# Antibody swaps against UPF0102 protein A3850_016365

The target is UPF0102 protein A3850_016365, from Lewinellaceae.

Target sequence: MKDSQQTGQLGEAIAEGYLHQRGFTIVESSYRYRRAEIDLIALKDETYYFIEVKTRRGLGHGHPTVAFTDAKKKLLAKAAAHFMYTANHEGAFRFDVISIVLHPNGQYDLEHLEDAFFPGLH

Starting antibody Fv, with heavy (HC) and light (LC) chains each numbered sequentially: VH: DVQLVESGGGLVQPGGSRKLSCAASGFTLSSYSMHWVRQAPEKGLEWVAYINYVGNSKYYADTVKGRFTISRDNPKNTLFLQMTSLRSEDTAMYYCARLFLREGYVYFYLDVWGAGTTVTVSS VL: DIQLTQSPASLAVSLGQRVTISCRASESLSDDFYNSLQWYQQKPGQPPKLLIYAASNLESGVPARFSGSGSGTDFSLNIHPVEEDDIAMYFCQQIFVNRLTFGGGTKLEIK

The two are predicted to dock like this:
């Protein structure tokens, strides 16, 4: 009934485990800057990864909107720029999406969409 | 081998303070969320506190809120429990435990436990 | 918070008999997508050891005479046949990410 919050918590926990198993160091979760929120910020090989986690249930689902609006992309880019400025980072970065579909009996499928968009920081 | 070792227990007076340590070896602590669990003499297990991977999300049992603080020093592979305003009800064996999430499934459980450290609060 | 009620609080059985330990939750621990109840064994002087995860899955190295069942609010741990090595406390536990609750425990003795 109030399962959307639980679904999001599961998805974030799954994404964190996935990233750790692949050599990422998670440096922030739920990073907020003004009105923007980045779900996870990870570091691997001197590259920062700004990660959006999308989680849904596989049964009886409506078709979710998977694309980011231009407004959402601009908000995410602003928050990422702020993070990199405060971290004194001028090197590589990437925006990724981790998409998770929960199935019955505690199983899930995970897709890591690398380089899901380029925000055009100008 | 994977191991957790608690330390810092002992005798303390009511109202006192104590900081427990949990040293991890055989694995990288920053890859796991962690819990503290306690067990009073001849009693059951009671969850105490949770801390996530990076240490920016913490939760406490109602019985210890405002008095206990969980923290971690990931570079030193160490978890802590700072206890203040101790009461006789806090007398227990304190365990640290590692939260495991099974890949491919949403199954959570505490897969590695330390041997515990005893805190005795005597009136 | 979710509360877990175990019964019985203690029991004594003869070697070779069947034991059933009950755990009842104050709200459902499962839906179509997950089932979040574990069973732990704690022998005297030792930390707890995982037996069963997600209600019915045996942890590696746990003897097949242990089994778990249940969903929603009602769960059971079964031991058959009981052996002397099974003298211990048994705890059910729910966990969902950062929420964690233990049952009150069940002491098993051999008469």

Every structure and binding outcome here comes from computational prediction, not measurement.

## The heavy-chain loops

What does HC Asn52Tyr/Val106Asn with LC Asp31His do to the starting design?

Prediction: The mutant is far less likely to bind. It has no reliable pose, so only the old contacts offer clues. HC Val106 rests against target Leu10 and Ile14, a greasy patch that probably suits asparagine poorly, and LC Asp31 forms a salt bridge with target Arg57. The starting design remains the baseline.

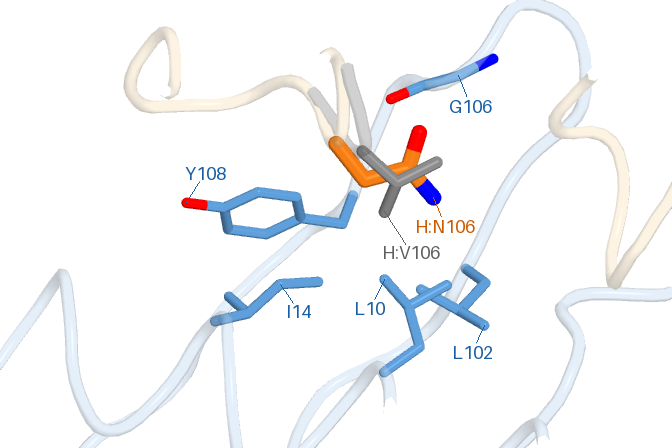
HC Val106Asn near target Leu10, Ile14 and Gly106, with the old side chain gray, the new one orange and target residues blue. Each close-up shows one of several predicted models, with close polar atoms joined by dashes; a bond that most other predictions lack is treated as absent in the text.

How does HC Asn52Ser/Tyr53His/Gly104Ser fare?

Prediction: Binding is expected to weaken, and the model again cannot place the antibody with confidence. In the baseline, HC Asn52 grazes target Ser29, HC Tyr53 lies against target Glu16, and the HC Gly104 backbone hydrogen-bonds to target Tyr108. Any of these swaps could be responsible.

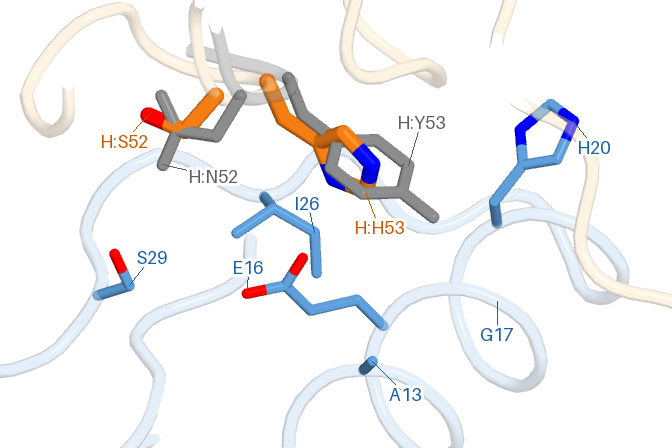
HC Asn52Ser/Tyr53His near target Glu16, His20 and Ser29.

What about HC Tyr53Glu/Gly104Met with LC Val97Ile?

Prediction: By the model, this mutant is less likely to bind. HC Met104 keeps the backbone bonds to target Tyr108, and LC Ile97 keeps valine's contacts with target Gln9 and Leu10. HC Glu53, however, brings a negative charge beside target Glu16, making repulsion a plausible cause.

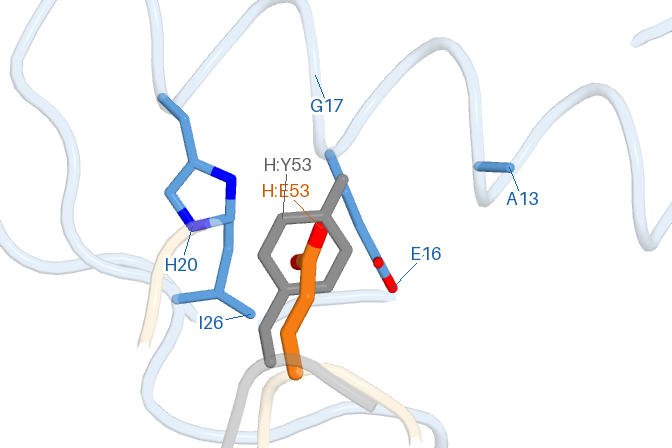
HC Tyr53Glu beside target Glu16 and His20.

## Around target His20, Pro104 and Ser29

What follows from HC Ser31Gly with LC Asp32Val?

Prediction: The pair is predicted to strengthen binding and becomes the baseline. HC Gly31 gives up most of serine's contact with target His20. LC Val32 trades a backbone hydrogen bond to target Asn105 for packing against target Pro104. A nonpolar side chain may suit that proline ring, though neither swap is tested alone.

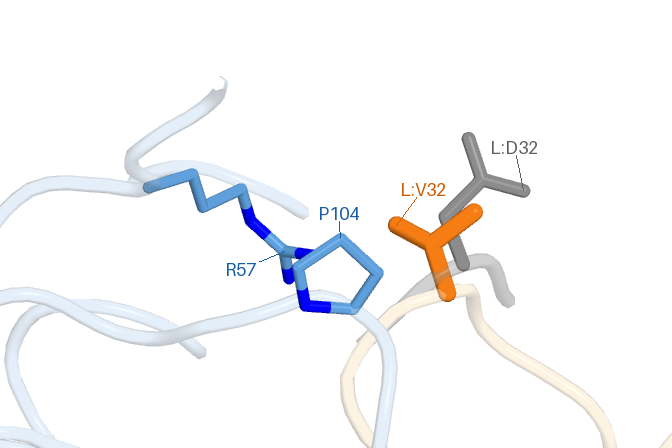
LC Asp32Val with target Arg57 and Pro104.

How does the model judge HC Tyr53Leu/Phe108Leu with LC Phe96Trp?

Prediction: This mutant is more likely to bind, and its swaps are carried forward. HC Leu53 stays against target Glu16, and LC Trp96 against target Gln6. HC Leu108 only brushes target Leu10, where phenylalanine covered both Leu10 and Ala13. Elsewhere, HC Tyr32 gains contact with target His20 and LC Val32 with target Arg57, so the benefit may be indirect.

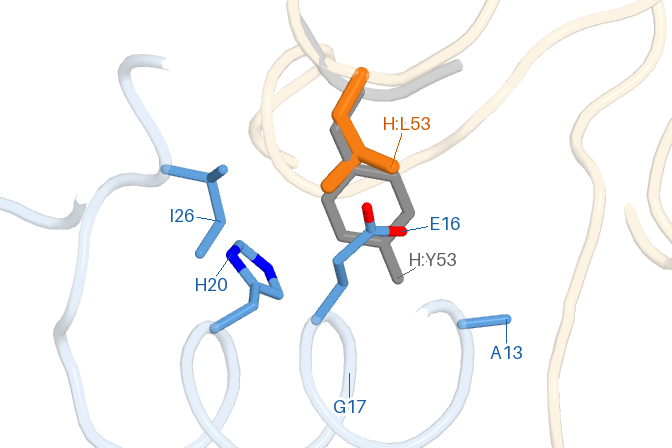
HC Tyr53Leu near target Glu16 and Ile26.

What happens with HC Asn52Tyr/Asn56Ile?

Prediction: Modelled binding weakens greatly, and no dependable pose emerges. Both baseline asparagines hydrogen-bond to target Ser29. Isoleucine's side chain cannot do so and tyrosine is much bulkier, which suggests this spot prefers compact polar groups.

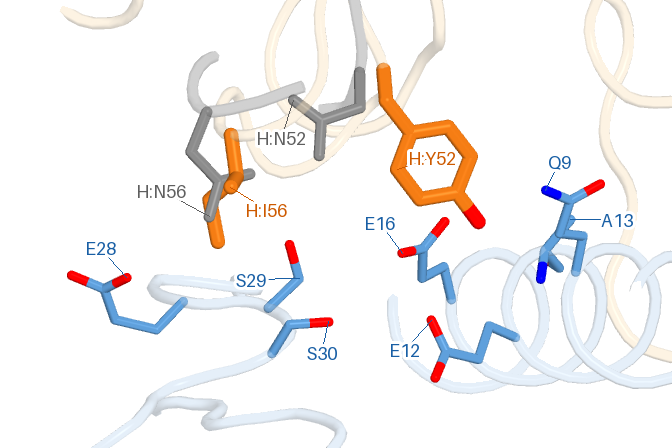
HC Asn52Tyr/Asn56Ile overlaid on the baseline pose, near target Glu16, Glu28 and Ser29.

## CDR-H3 and the light-chain loops

What is the effect of HC Tyr105Arg with LC Asp31Tyr?

Prediction: These swaps are predicted to weaken binding. HC Arg105 meets target Gln107 as tyrosine does. LC Tyr31 lies against target Gln6 and hydrogen-bonds to target Thr7. It escapes the like charge of target Asp3 but forfeits the salt bridge to target Arg57. The contacts do not settle which swap is costly.

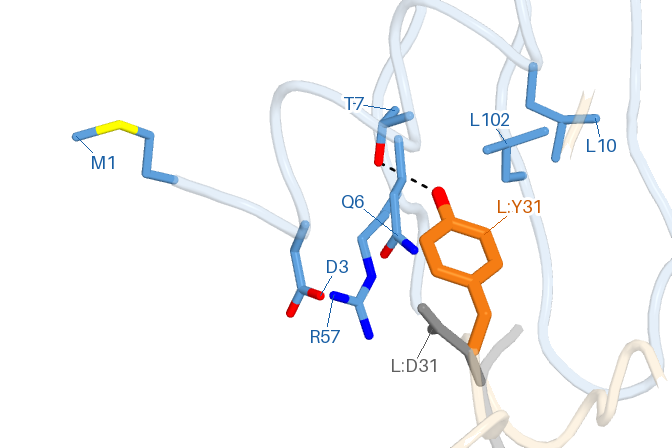
LC Asp31Tyr among target Asp3, Gln6, Thr7 and Arg57.

And HC Tyr32Phe/Glu103Ile?

Prediction: The model finds binding less likely. HC Phe32 preserves the contact with target His20. HC Ile103 loses glutamate's salt bridge to target Arg22 and most of its contact with target Gln21, which seems the likelier cost.

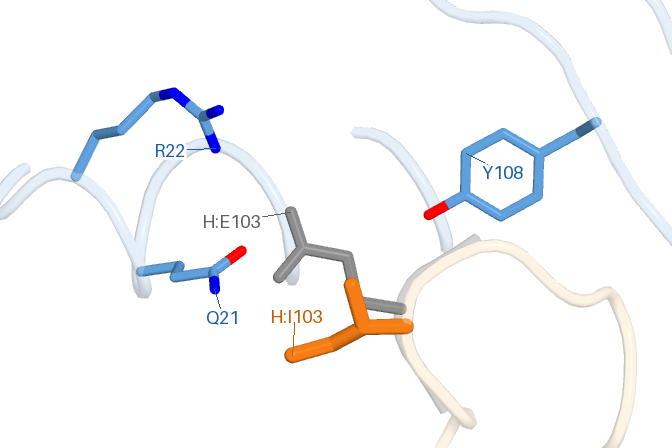
HC Glu103Ile near target Gln21, Arg22 and Tyr108.

Where does LC Asp31Trp/Val32Glu/Asn98Leu lead?

Prediction: Much weaker binding is expected. LC Trp31 replaces the salt bridge with packing against target Arg57 and Leu102 through Pro104. LC Glu32 touches target Pro104, giving up valine's hold on target Arg57 and Leu102, while LC Leu98 gains closer contact with target Gln9. A charge on this partly nonpolar patch may be unfavorable, as may the lost bridge.

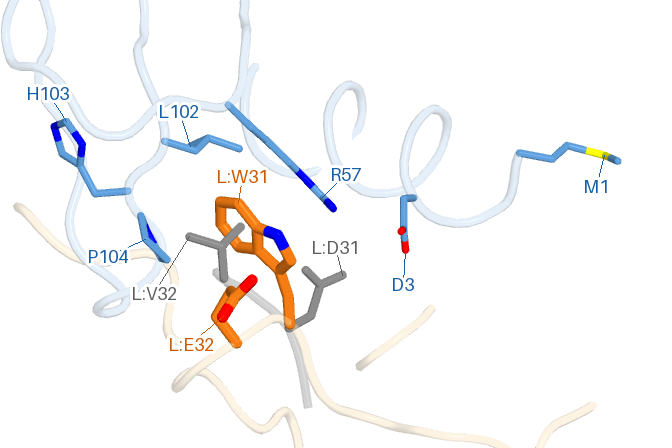
LC Asp31Trp/Val32Glu near target Arg57, Leu102 and Pro104.

How does HC Gly31Ser/Val106Ala with LC Phe33Gly compare?

Prediction: It is far less likely to bind than the baseline. HC Ala106 keeps the backbone bond to target Gly106 and still reaches target Leu10, but with a smaller side chain. LC Gly33 loses the ring that lay against target Leu10 and Leu102. Lost hydrophobic packing probably outweighs the new hydrogen bond from HC Ser31 to target His20.

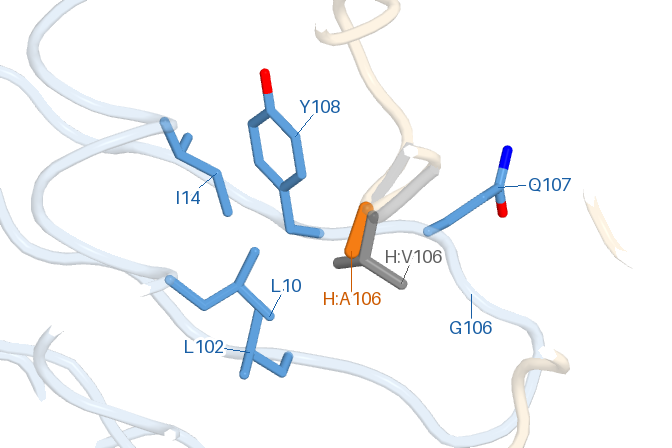
HC Val106Ala near target Leu10, Ile14 and Gly106.

What comes of HC Tyr107Ser with LC Asp31Tyr/Val97Phe?

Prediction: Computed binding strengthens, making this mutant the baseline. LC Phe97 contacts target Gln9 and Ala13, where valine met Gln9 and Leu10. LC Tyr31 settles against target Gln6, and HC Ser107 sheds only marginal contacts. The salt bridges to target Arg22 and Arg57 disappear, as do the HC Gly104 bonds to target Tyr108. Aromatic packing along the target helix may compensate, but LC Asp31Tyr also appears in an earlier, less favored mutant, so its own value is unclear.

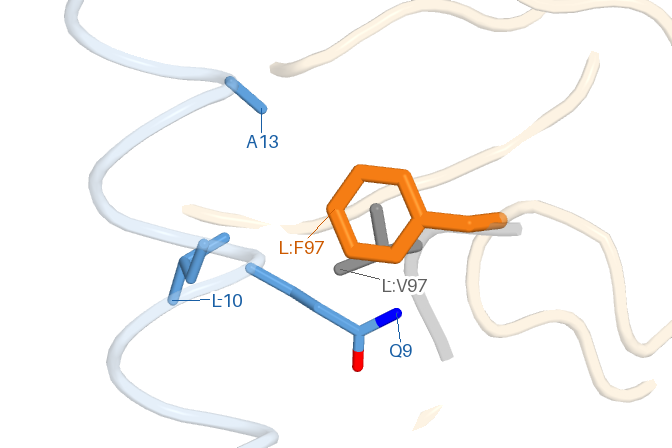
LC Val97Phe beside target Gln9, Leu10 and Ala13.

## The target's strands and the Leu10 patch

What does HC Asn56Lys/Gly104Leu with LC Arg99Ser change?

Prediction: The swaps are predicted to weaken binding sharply. HC Lys56 gains a salt bridge to target Glu28 but loses asparagine's hydrogen bonds to target Ser29, possibly a poor exchange. HC Leu104 makes a backbone bond to target Tyr108, and LC Ser99 drops a faint contact with target Met1.

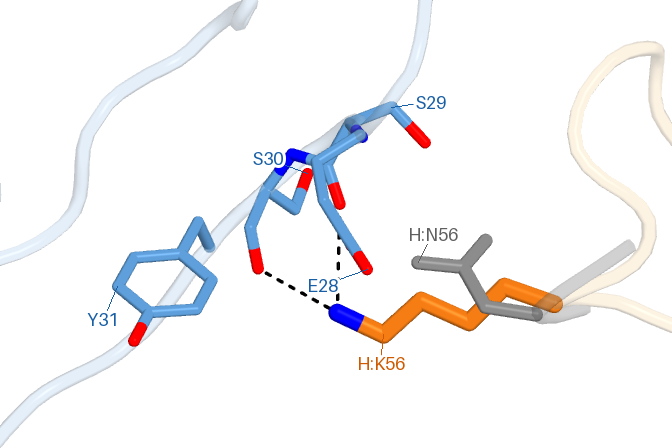
HC Asn56Lys near target Glu28 and Ser29.

How does LC Val32Glu/Phe33Tyr turn out?

Prediction: Binding becomes far less likely, and the modelled pose moves. LC Glu32 loses valine's backbone bond to target Gln6 and its packing against target Gln6 and Arg57. LC Tyr33 keeps target Pro104 but exchanges target Leu102 for Arg57. Both swaps add polarity where nonpolar side chains appear to fit better.

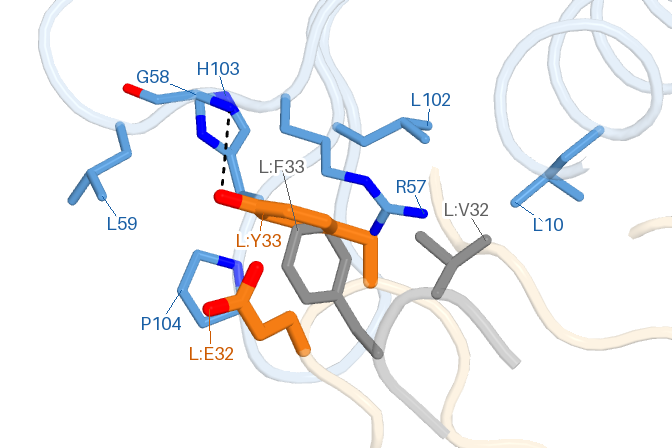
LC Val32Glu/Phe33Tyr with target Arg57, Leu102 and Pro104.

What does the model make of HC Thr28Ser/Asn56Tyr with LC Phe33Asp?

Prediction: Expected binding falls steeply, with the antibody repositioned. HC Ser28 lets go of target His20, and HC Tyr56 touches target Ser29 without asparagine's hydrogen bonds. LC Asp33 finds no lasting partner, plausibly because a carboxylate cannot replace a ring against target Leu102 and Pro104.

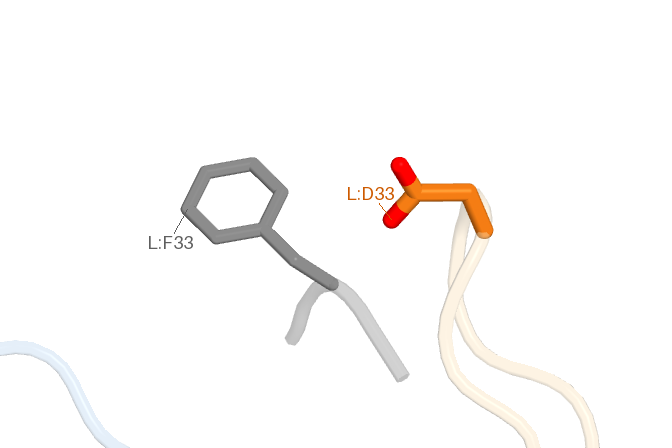
LC Phe33Asp with the baseline antibody overlaid on the mutant's pose and no target residue near enough to draw.

What results from HC Leu101Ile/Glu103Pro/Val106Gly?

Prediction: This mutant is much less likely to bind, and its pose is uncertain. In the baseline, HC Leu101 covers target Ala13 and Ile14, HC Glu103 hydrogen-bonds to target Gln21, and HC Val106 nestles against target Leu10, Gly106 and Tyr108. Glycine removes a packing side chain, and both it and proline may alter the loop's shape.

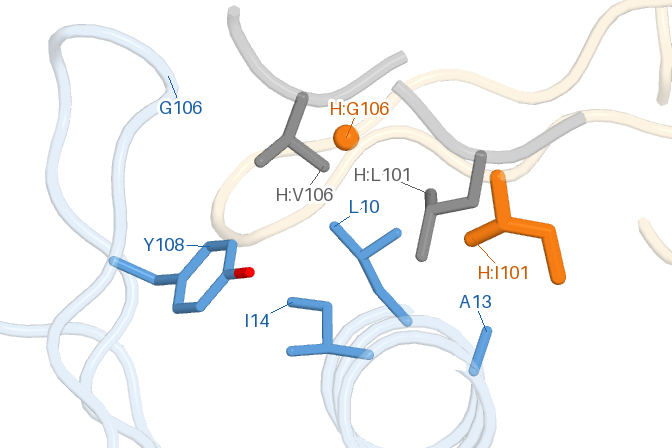
HC Leu101Ile/Val106Gly overlaid on the baseline pose, near target Leu10, Ala13, Ile14 and Tyr108.

## The whole interface

The best design carries HC Ser31Gly/Tyr53Leu/Tyr107Ser/Phe108Leu and LC Asp31Tyr/Asp32Val/Phe96Trp/Val97Phe. By the model, it is far more likely to bind than the starting design, and its interface is confidently predicted.

Its sequence: VH: DVQLVESGGGLVQPGGSRKLSCAASGFTLSGYSMHWVRQAPEKGLEWVAYINLVGNSKYYADTVKGRFTISRDNPKNTLFLQMTSLRSEDTAMYYCARLFLREGYVSLYLDVWGAGTTVTVSS VL: DIQLTQSPASLAVSLGQRVTISCRASESLSYVFYNSLQWYQQKPGQPPKLLIYAASNLESGVPARFSGSGSGTDFSLNIHPVEEDDIAMYFCQQIWFNRLTFGGGTKLEIK

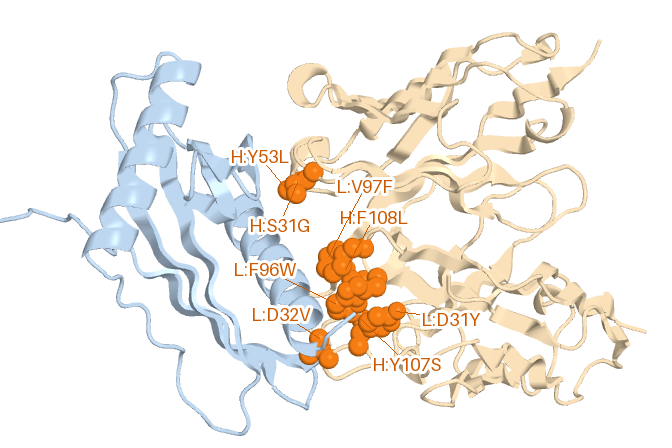
The final complex, with the target pale blue, the antibody pale orange and side chains that differ from the start as orange spheres.

What does this target want from a binder?

The predictions favor nonpolar cover for the target helix from Gln6 to Ile14, with aliphatic HC Leu101 and Val106 and aromatic LC Tyr31, Trp96 and Phe97. HC Val106 also pairs its backbone with target Gly106. Nearby, they favor valine at LC 32 and phenylalanine at LC 33, the latter against target Leu102 and Pro104. On the polar side, they favor asparagines at HC 52 and 56 near target Ser29, and glutamate at HC 103 near target Gln21 and Arg22. An uncharged residue such as leucine appears to suit HC 53, beside target Glu16.

They argue against acidic side chains at HC 53, LC 32 or LC 33, against a smaller or polar residue at HC 106, and against replacing HC Asn56 or LC Phe33. A new salt bridge or hydrogen bond does not guarantee stronger predicted binding. Because every mutant combines swaps, each of these single-position preferences remains an inference.